# Mutating a minibinder against RutR

The target is RutR, a TetR-family transcriptional regulator of pyrimidine catabolism from Alphaproteobacteria.

Target sequence: MNIQTPTDKKNAKRREKEQIILRAAERVFAQAGFGGATMQLIADVAGLPKANVHYYFQTKEDLYRQVVSNIFGIWLEAASAFDDAVGPVEGIGAYIDAKMEISRSHPNGSKVWASEVMHGAPFTQDYLETTLVEWTQGRLAIIQRWVDAGLMDKVDPRHLLHMIWATTQHYADFRHQINTLNGGQPLGEAQWEEAKTTIKRIILQGIGVKV

Starting binder sequence: GQLEIFEEQKESFRQLRQRMLKNNSGSDAHIETAAQISLDELKQKQADNAKNEEDVKLNAKLIKEYKKWLKEAVKEFKKEAKKLAKKRKKKKGG

Predicted structure:
């Protein structure tokens, strides 16, 4: 039985602090925007000294870029749903499920991404032009193969992806509106399942597959 | 349950407020940002832990109470922050 070495325990503790800071930054940036945040406020929300925050992130811009890149990395993992899918029912269905779970669990990261892009990506345009473009092209190719194989109706794969993103990310980016229309309460577990089922049914039926 | 989540959230905000005062870090906008973050956290934690309709009804009551408590906590923060700013001016000389 292998036991963590002292170096492994020290590295795990550093990663824990980094994640605490990152989550605090997500909350502050989502609420106050880039301009309204300070490294001191983020430190206060994290419950750590400001010096700890600067140890991991030299500037507010560095931390902000890491928040944006973190939510995108989480979304990339959701896209693994396409890797082993035999067709659009399995692939798109699992992707929608994963995106909805991310909207439930990471609303602040999603809101920061949405706000950044809505303002013309002043800090992350290079990331959009490289990583996002490359990822998107890969997914378009997979969807096109399903179209070519007759597994789904002919649709523009680009607009299908935009529809999936818009419908799932709405539940994070517009959480306040969702809650307001739900009697002032966040959606419960059954309501999240109803939302997932509704989105999957509409999209899968709309591309000509049975659910 | 839901009352324990409510009381834990109040204590978490008290600790945050104390850190902000100690660090001389809270503008009026910053304490309001922190309060909104805390309210959103309470709502989500309670929704994630609600098991029945009685919990949902209790959550609605506790959220209303937390909003009132936060409003007073923010007001008290602003008063204390001004008081500390005046003390710092006096120590630097007039």
């Amino acid at each position: 039985m292998n036991i963590q070495t002292p170096t492994d325990k020290k590295n795990a503790k550093r990663r824990e602090k980094e994640q605490i800071i990152l989550r605090a930054a997500e909350r502050v940036f989502a609420q106050a925007g880039f301009g309204g945040a300070t490294m001191q406020l983020i430190a206060d929300v994290a419950g750590l000294p400001k010096a700890n925050v600067h140890y991991y992130f030299q500037t507010k811009e560095d931390l902000y870029r890491q928040v944006v890149s973190n939510i995108f990395g989480i979304w990339l993992e959701a896209a693994s749903a396409f890797d082993d899918a035999v067709g659009p029912v399995e692939g798109i269905g699992a992707y929608i499920d994963a995106k909805m779970e991310i909207s439930r669990s990471h609303p602040n990261g999603s809101k920061v991404w949405a706000s950044e892009v809505m303002h013309g990506a002043p800090f992350t345009q290079d990331y959009l032009e490289t990583t996002l473009v490359e990822w998107t092209q890969g997914r378009l190719a997979i969807i096109q193969r399903w179209v070519d194989a007759g597994l789904m109706d002919k649709v523009d794969p680009r607009h299908l992806l935009h529809m999936i993103w818009a419908t799932t990310q709405h539940y994070a980016d517009f959480r306040h509106q969702i809650n307001t229309l739900n009697g002032g309460q966040p959606l419960g577990e059954a309501q999240w399942e109803e939302a997932k089922t509704t989105i999957k049914r509409i999209i899968l039926q709309g591309i000509g597959v049975k659910v | 349950g839901q009352l324990e989540i409510f009381e834990e959230q109040k204590e978490s905000f008290r600790q945050l407020r104390q850190r902000m005062l100690k660090n001389n870090s809270g503008s009026d906008a910053h304490i309001e940002t922190a309060a909104q973050i805390s309210l959103d956290e309470l709502k989500q934690k309670q929704a994630d832990n609600a098991k029945n309709e009685e919990d949902v009804k209790l959550n609605a009551k506790l959220i209303k109470e937390y909003k009132k408590w936060l409003k007073e906590a923010v007001k008290e923060f602003k008063k204390e922050a001004k008081k500390l700013a005046k003390k710092r001016k006096k120590k630097k000389g007039g």

Every structure and every verdict on binding here comes from a computed prediction, not a measurement.

## Mutant 1

What does D to H at position 40, in the binder's second helix, do?

Prediction: The modelled interaction gets weaker. Binder D40 only grazes target Q31, whereas histidine forms a hydrogen bond with it, so the contacts do not explain the loss. The starting design remains the parent sequence.

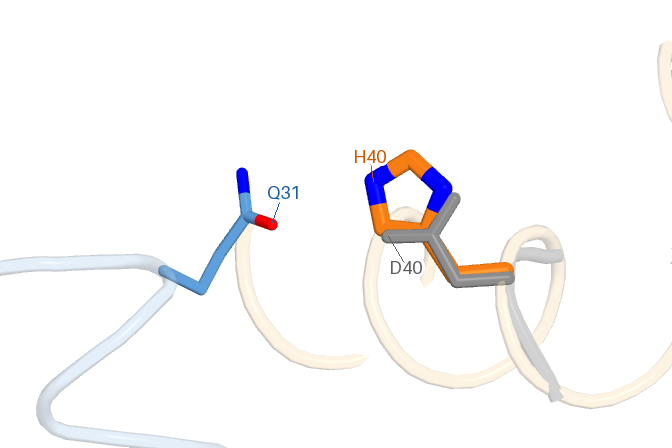
D to H at position 40 beside target Q31, with the old side chain gray, the new one orange and target residues blue. Only one of the repeated predictions is pictured each time, with dashes for its possible hydrogen bonds; only those that persist from model to model count as bonds in the text.

## Mutant 2

How does the binder fare with L to G at position 16 and D to N at position 40?

Prediction: Predicted affinity is much lower. Binder L16, in the first helix, rests against target D44 and V45; glycine loses both contacts and may loosen the helix. Binder N23 also loses its hydrogen bond to target D44. Position 40 still only brushes target Q31, making glycine the likelier cause.

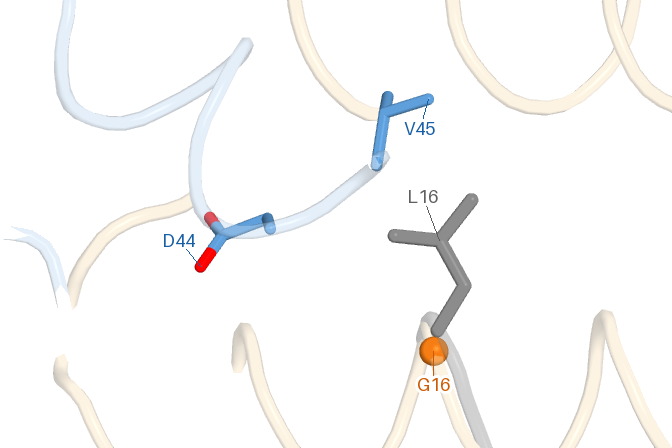
L to G at position 16, with target D44 and V45.

## Mutant 3

What follows from T to V at position 33 and K to M at position 43, both in the second helix?

Prediction: This mutant comes out ahead and becomes the parent sequence. Valine replaces threonine's hydroxyl with a methyl, keeping contact with target Q31 and adding A32. Methionine, uncharged where lysine is positive, stays against target P186 and also reaches N179. Better nonpolar packing is a plausible reason, though neither mutation can be credited alone.

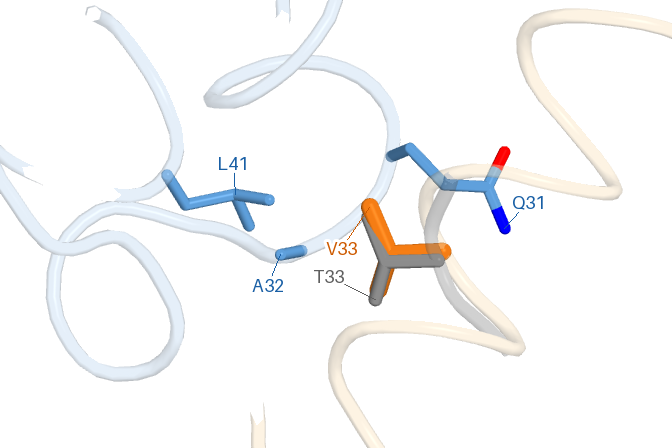
T to V at position 33, with target Q31, A32 and L41.

## Mutant 4

What if L to G at position 16 is paired with R to K at position 19?

Prediction: The pair is expected to hurt badly. Glycine again gives up target D44 and V45. Binder R19 lies against target D44 and G47 and hydrogen-bonds to the D44 backbone, while lysine bonds to the G47 backbone instead. Binder M20 and N23 lose packing too, suggesting a looser hold along the first helix.

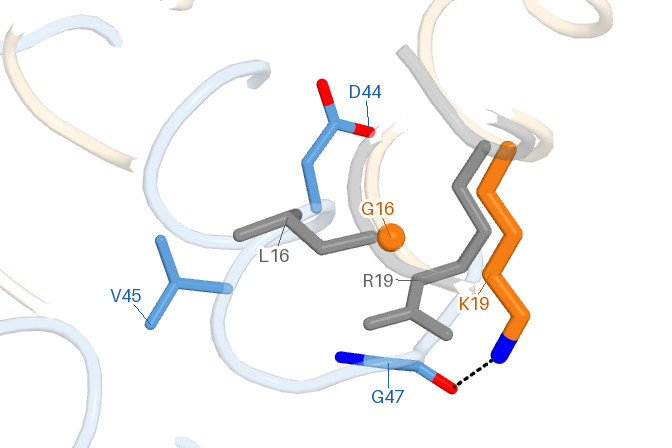
R to K at position 19 and L to G at position 16, with target D44, V45 and G47.

## Mutant 5

What is the effect of Q to K at position 18 with H to S at position 30?

Prediction: Predicted affinity is about the same, and neither mutation is kept. Position 18 has no lasting target contact either way. Serine loses histidine's hydrogen bond to the backbone of target G36 but still touches target L41, so that bond appears dispensable.

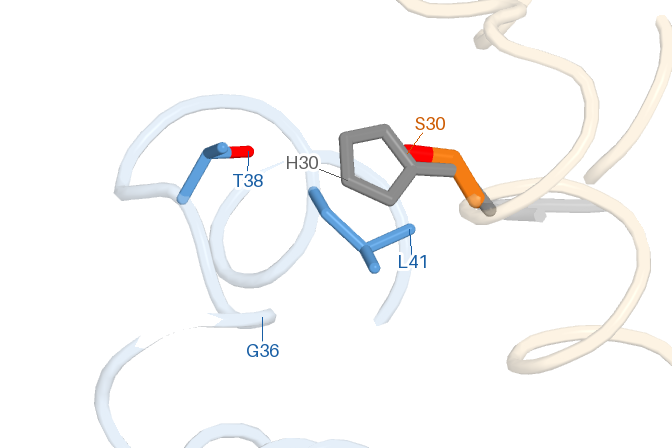
H to S at position 30, with target G36, T38 and L41.

## Mutant 6

What happens with M to Y at position 20, in the first helix, and S to N at position 25, in the following loop?

Prediction: The modelled interaction gets far weaker. Tyrosine touches target L41 and D44 as methionine does, but position 25 loses its contact with target Q40 and its hydrogen bond to target D44. The bulky ring may push the loop away, although this mutant cannot separate the two mutations.

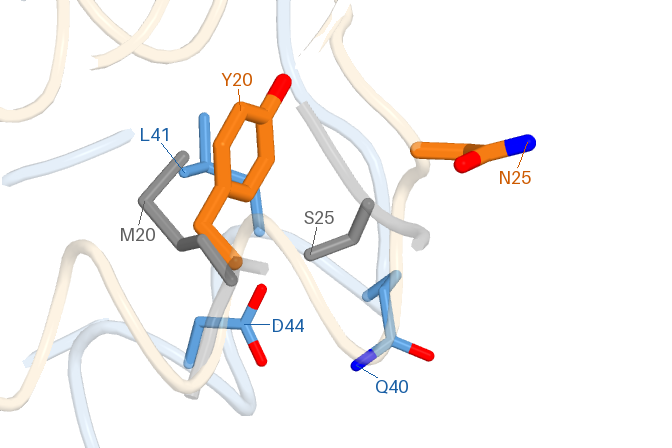
M to Y at position 20 and S to N at position 25, with target Q40, L41 and D44.

## Mutant 7

Where do R to H at position 19 and N to E at position 23 leave the binder?

Prediction: It comes out behind the parent sequence. Histidine still touches target D44 but lacks arginine's bond to that residue's backbone. Binder N23 sits against target Q40 and hydrogen-bonds to target D44; glutamate does neither, perhaps because the two acidic side chains repel. Either mutation could contribute.

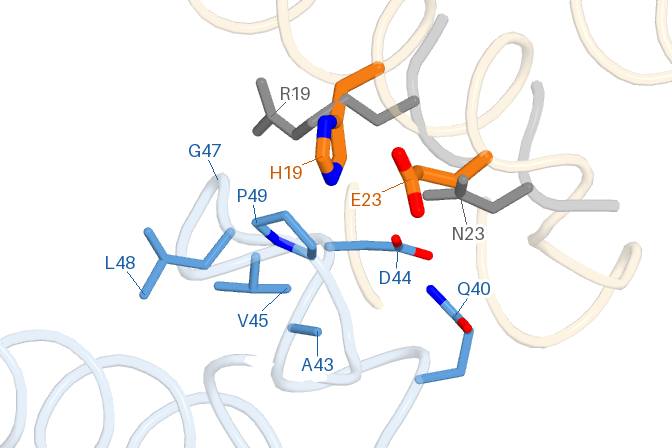
R to H at position 19 and N to E at position 23, with target residues including Q40, D44 and G47.

## Mutant 8

How does V to H at position 56, in the third helix, affect the design?

Prediction: The modelled interaction is essentially unchanged, and valine stays. Both side chains merely skim target Q185, which suggests that their chemistry matters little here.

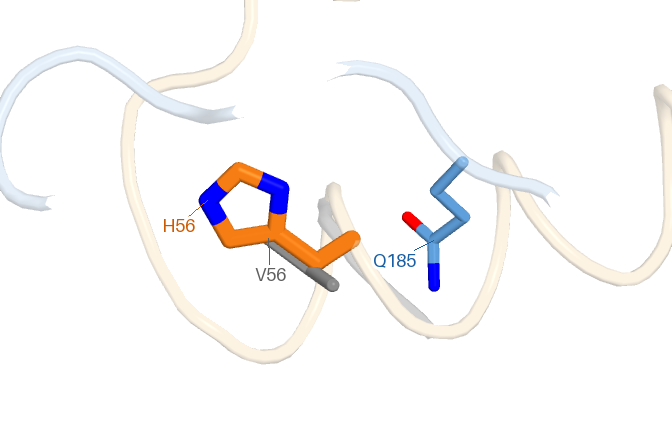
V to H at position 56, with target Q185.

## Mutant 9

What about D to E at position 28 together with H to N at position 30?

Prediction: The mutant comes out level and is not carried forward. Neither acid at position 28 engages the target steadily. Asparagine at position 30 behaves as serine does, staying against target L41 while giving up the bond to target G36.

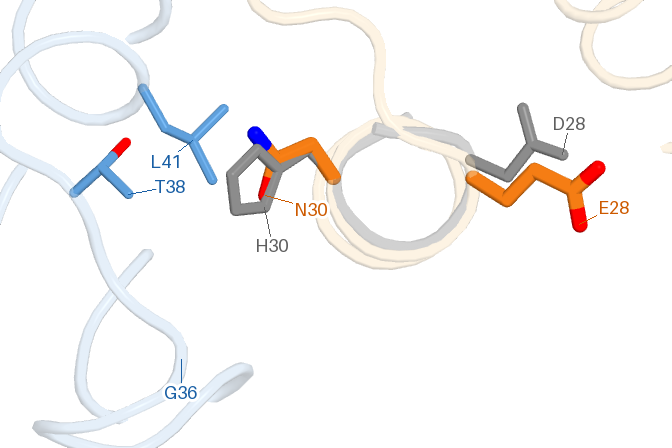
H to N at position 30 and D to E at position 28, with target G36, T38 and L41.

## Mutant 10

What does S to N at position 25 do by itself?

Prediction: Predicted affinity is higher, and N25 joins the parent sequence. Like serine, asparagine touches target Q40 and hydrogen-bonds to target D44; its longer amide may fit that spot better. Nearby contacts shift both ways, with binder H30 trading target G36 for T38, and binder V33 taking over from M20 on target L41. The result suggests that the loss in mutant 6 depends on the tyrosine.

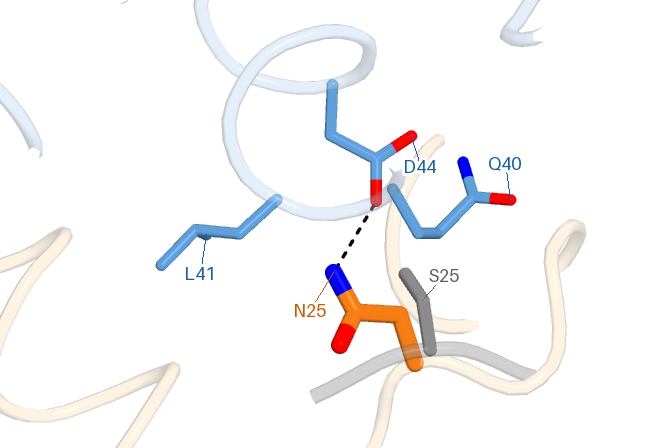
S to N at position 25, with target Q40, L41 and D44.

## Mutant 11

How does the interface respond to N to Y at position 23?

Prediction: This mutant falls far behind. Asparagine's hydrogen bond to target D44 disappears, and tyrosine makes only glancing contact with target Q40 and D44. Since glutamate also loses these contacts, the site seems to need a compact hydrogen-bond donor.

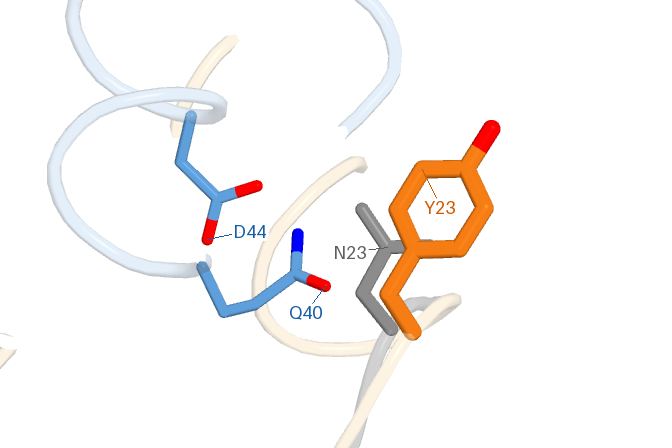
N to Y at position 23, with target Q40 and D44.

## Mutant 12

What comes of N to Q at position 25 and H to K at position 30?

Prediction: Together they are expected to hurt. Glutamine, one methylene longer than asparagine, still meets target Q40 but misses the hydrogen bond to target D44. Lysine hardly reaches target T38 and L41, where histidine sits snugly. Position 30 tolerates other replacements, which points toward the lost bond without clearing lysine.

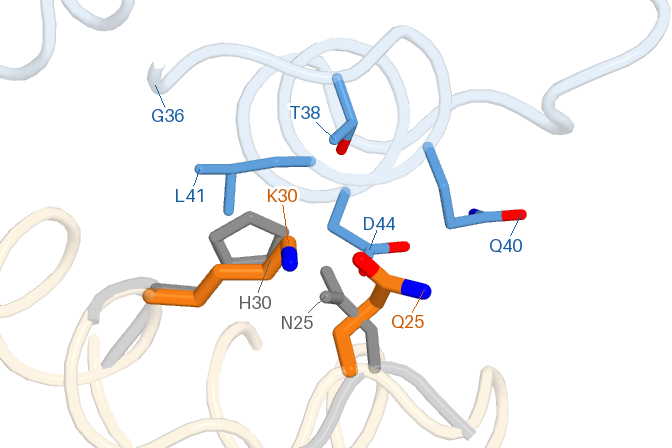
N to Q at position 25 and H to K at position 30, with target G36, T38, Q40, L41 and D44.

## Mutant 13

What does A to E at position 60, in the third helix, bring?

Prediction: Predicted affinity holds steady, so alanine is retained. Either residue lies at the fringe of target Q185, and the added charge finds no partner on the target.

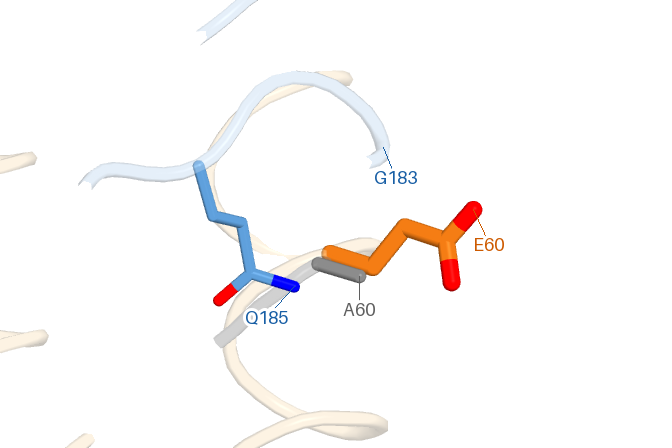
A to E at position 60, with target G183 and Q185.

## Mutant 14

What if the binder's second helix carries Q to D at position 44?

Prediction: The mutation is expected neither to help nor to hurt, and glutamine stays. A hydrogen bond to target R175 becomes a salt bridge. The cost of stripping water from the new charge may cancel the added attraction.

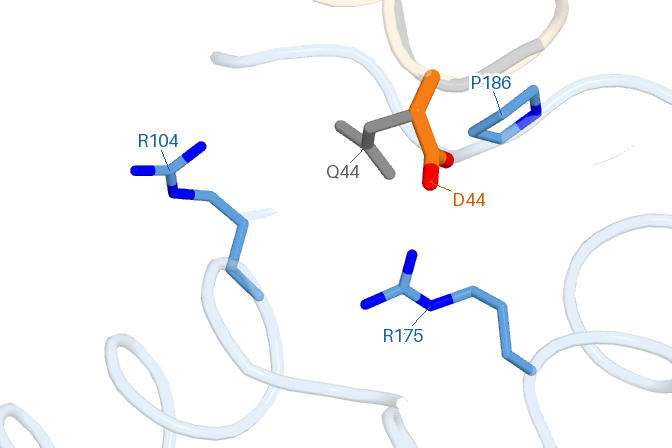
Q to D at binder position 44, with target R104, R175 and P186.

## Mutant 15

How do R to K at position 19 and E to Q at position 41 play out?

Prediction: Predicted affinity is far lower. Lysine touches target D44 but loses arginine's bond to its backbone and the contact with target G47. Neutral glutamine cannot keep the salt bridge between binder E41 and target R27. Two conservative mutations thus remove two specific interactions, and their shares of the loss are unknown.

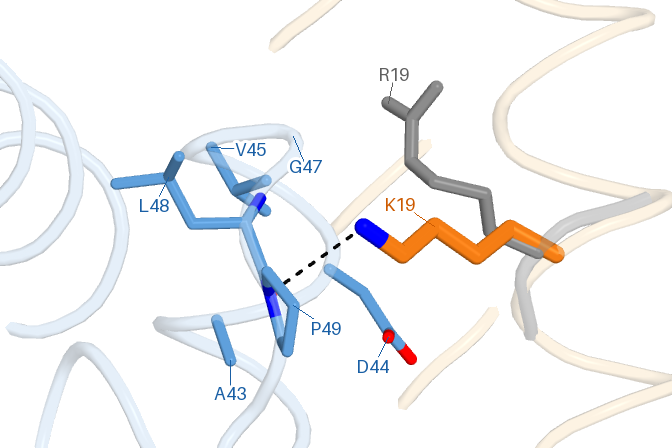
R to K at position 19, with target residues including D44, V45 and G47.

## Mutant 16

What results from Q to N at position 36 and Q to L at position 46, both in the second helix?

Prediction: The modelled interaction gets stronger, and both mutations are kept. The shorter amide at position 36 stays against target Q31 and adds a hydrogen bond to it. Binder D40 now bonds to target Q31 too, while binder I37 reaches target V45 and binder M20 regains target L41. Position 46 has no steady target contact before or after, so N36 looks the likelier contributor, though leucine could help by stabilizing the helix.

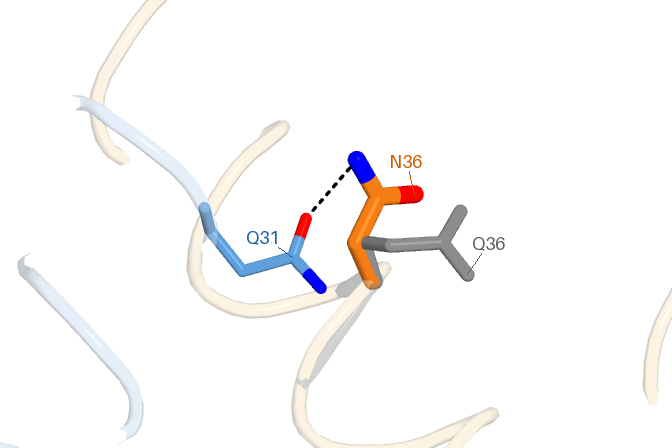
Q to N at position 36, with target Q31.

## What does this target want from a binder?

Mutant 16 is the best design overall, far ahead of the start in the prediction and with a confidently modelled interface. It carries the new residues N25, V33, N36, M43 and L46.

Final sequence: GQLEIFEEQKESFRQLRQRMLKNNNGSDAHIEVAANISLDELMQKLADNAKNEEDVKLNAKLIKEYKKWLKEAVKEFKKEAKKLAKKRKKKKGG

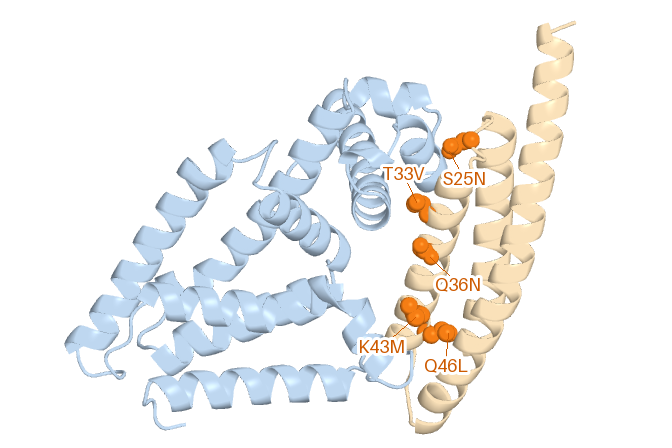
The whole final complex, with the target pale blue, the binder pale orange and side chains that differ from the start as orange spheres.

The predictions favor compact hydrogen-bond donors around target D44, particularly asparagine at binder positions 23 and 25, each supported by a single mutation. They also favor keeping binder L16 against target D44 and V45, binder R19 bonded to the target D44 backbone, a flexible methionine at position 20, and an acid at position 41 facing target R27, although that evidence comes from paired mutations.

Along the second helix, the favored combination is a small nonpolar side chain at position 33 by target A32, a short amide at 36 by target Q31, and methionine at 43 by target P186. These also arrive in paired mutations. Binder positions 44, 56 and 60 tolerate the replacements tried, and position 30 accepts serine or asparagine.

The predictions argue against glycine at binder position 16, tyrosine at 20 or 23, histidine at 40, and probably an acid at 23 or a longer amide at 25. A new hydrogen bond or salt bridge does not by itself ensure higher predicted affinity.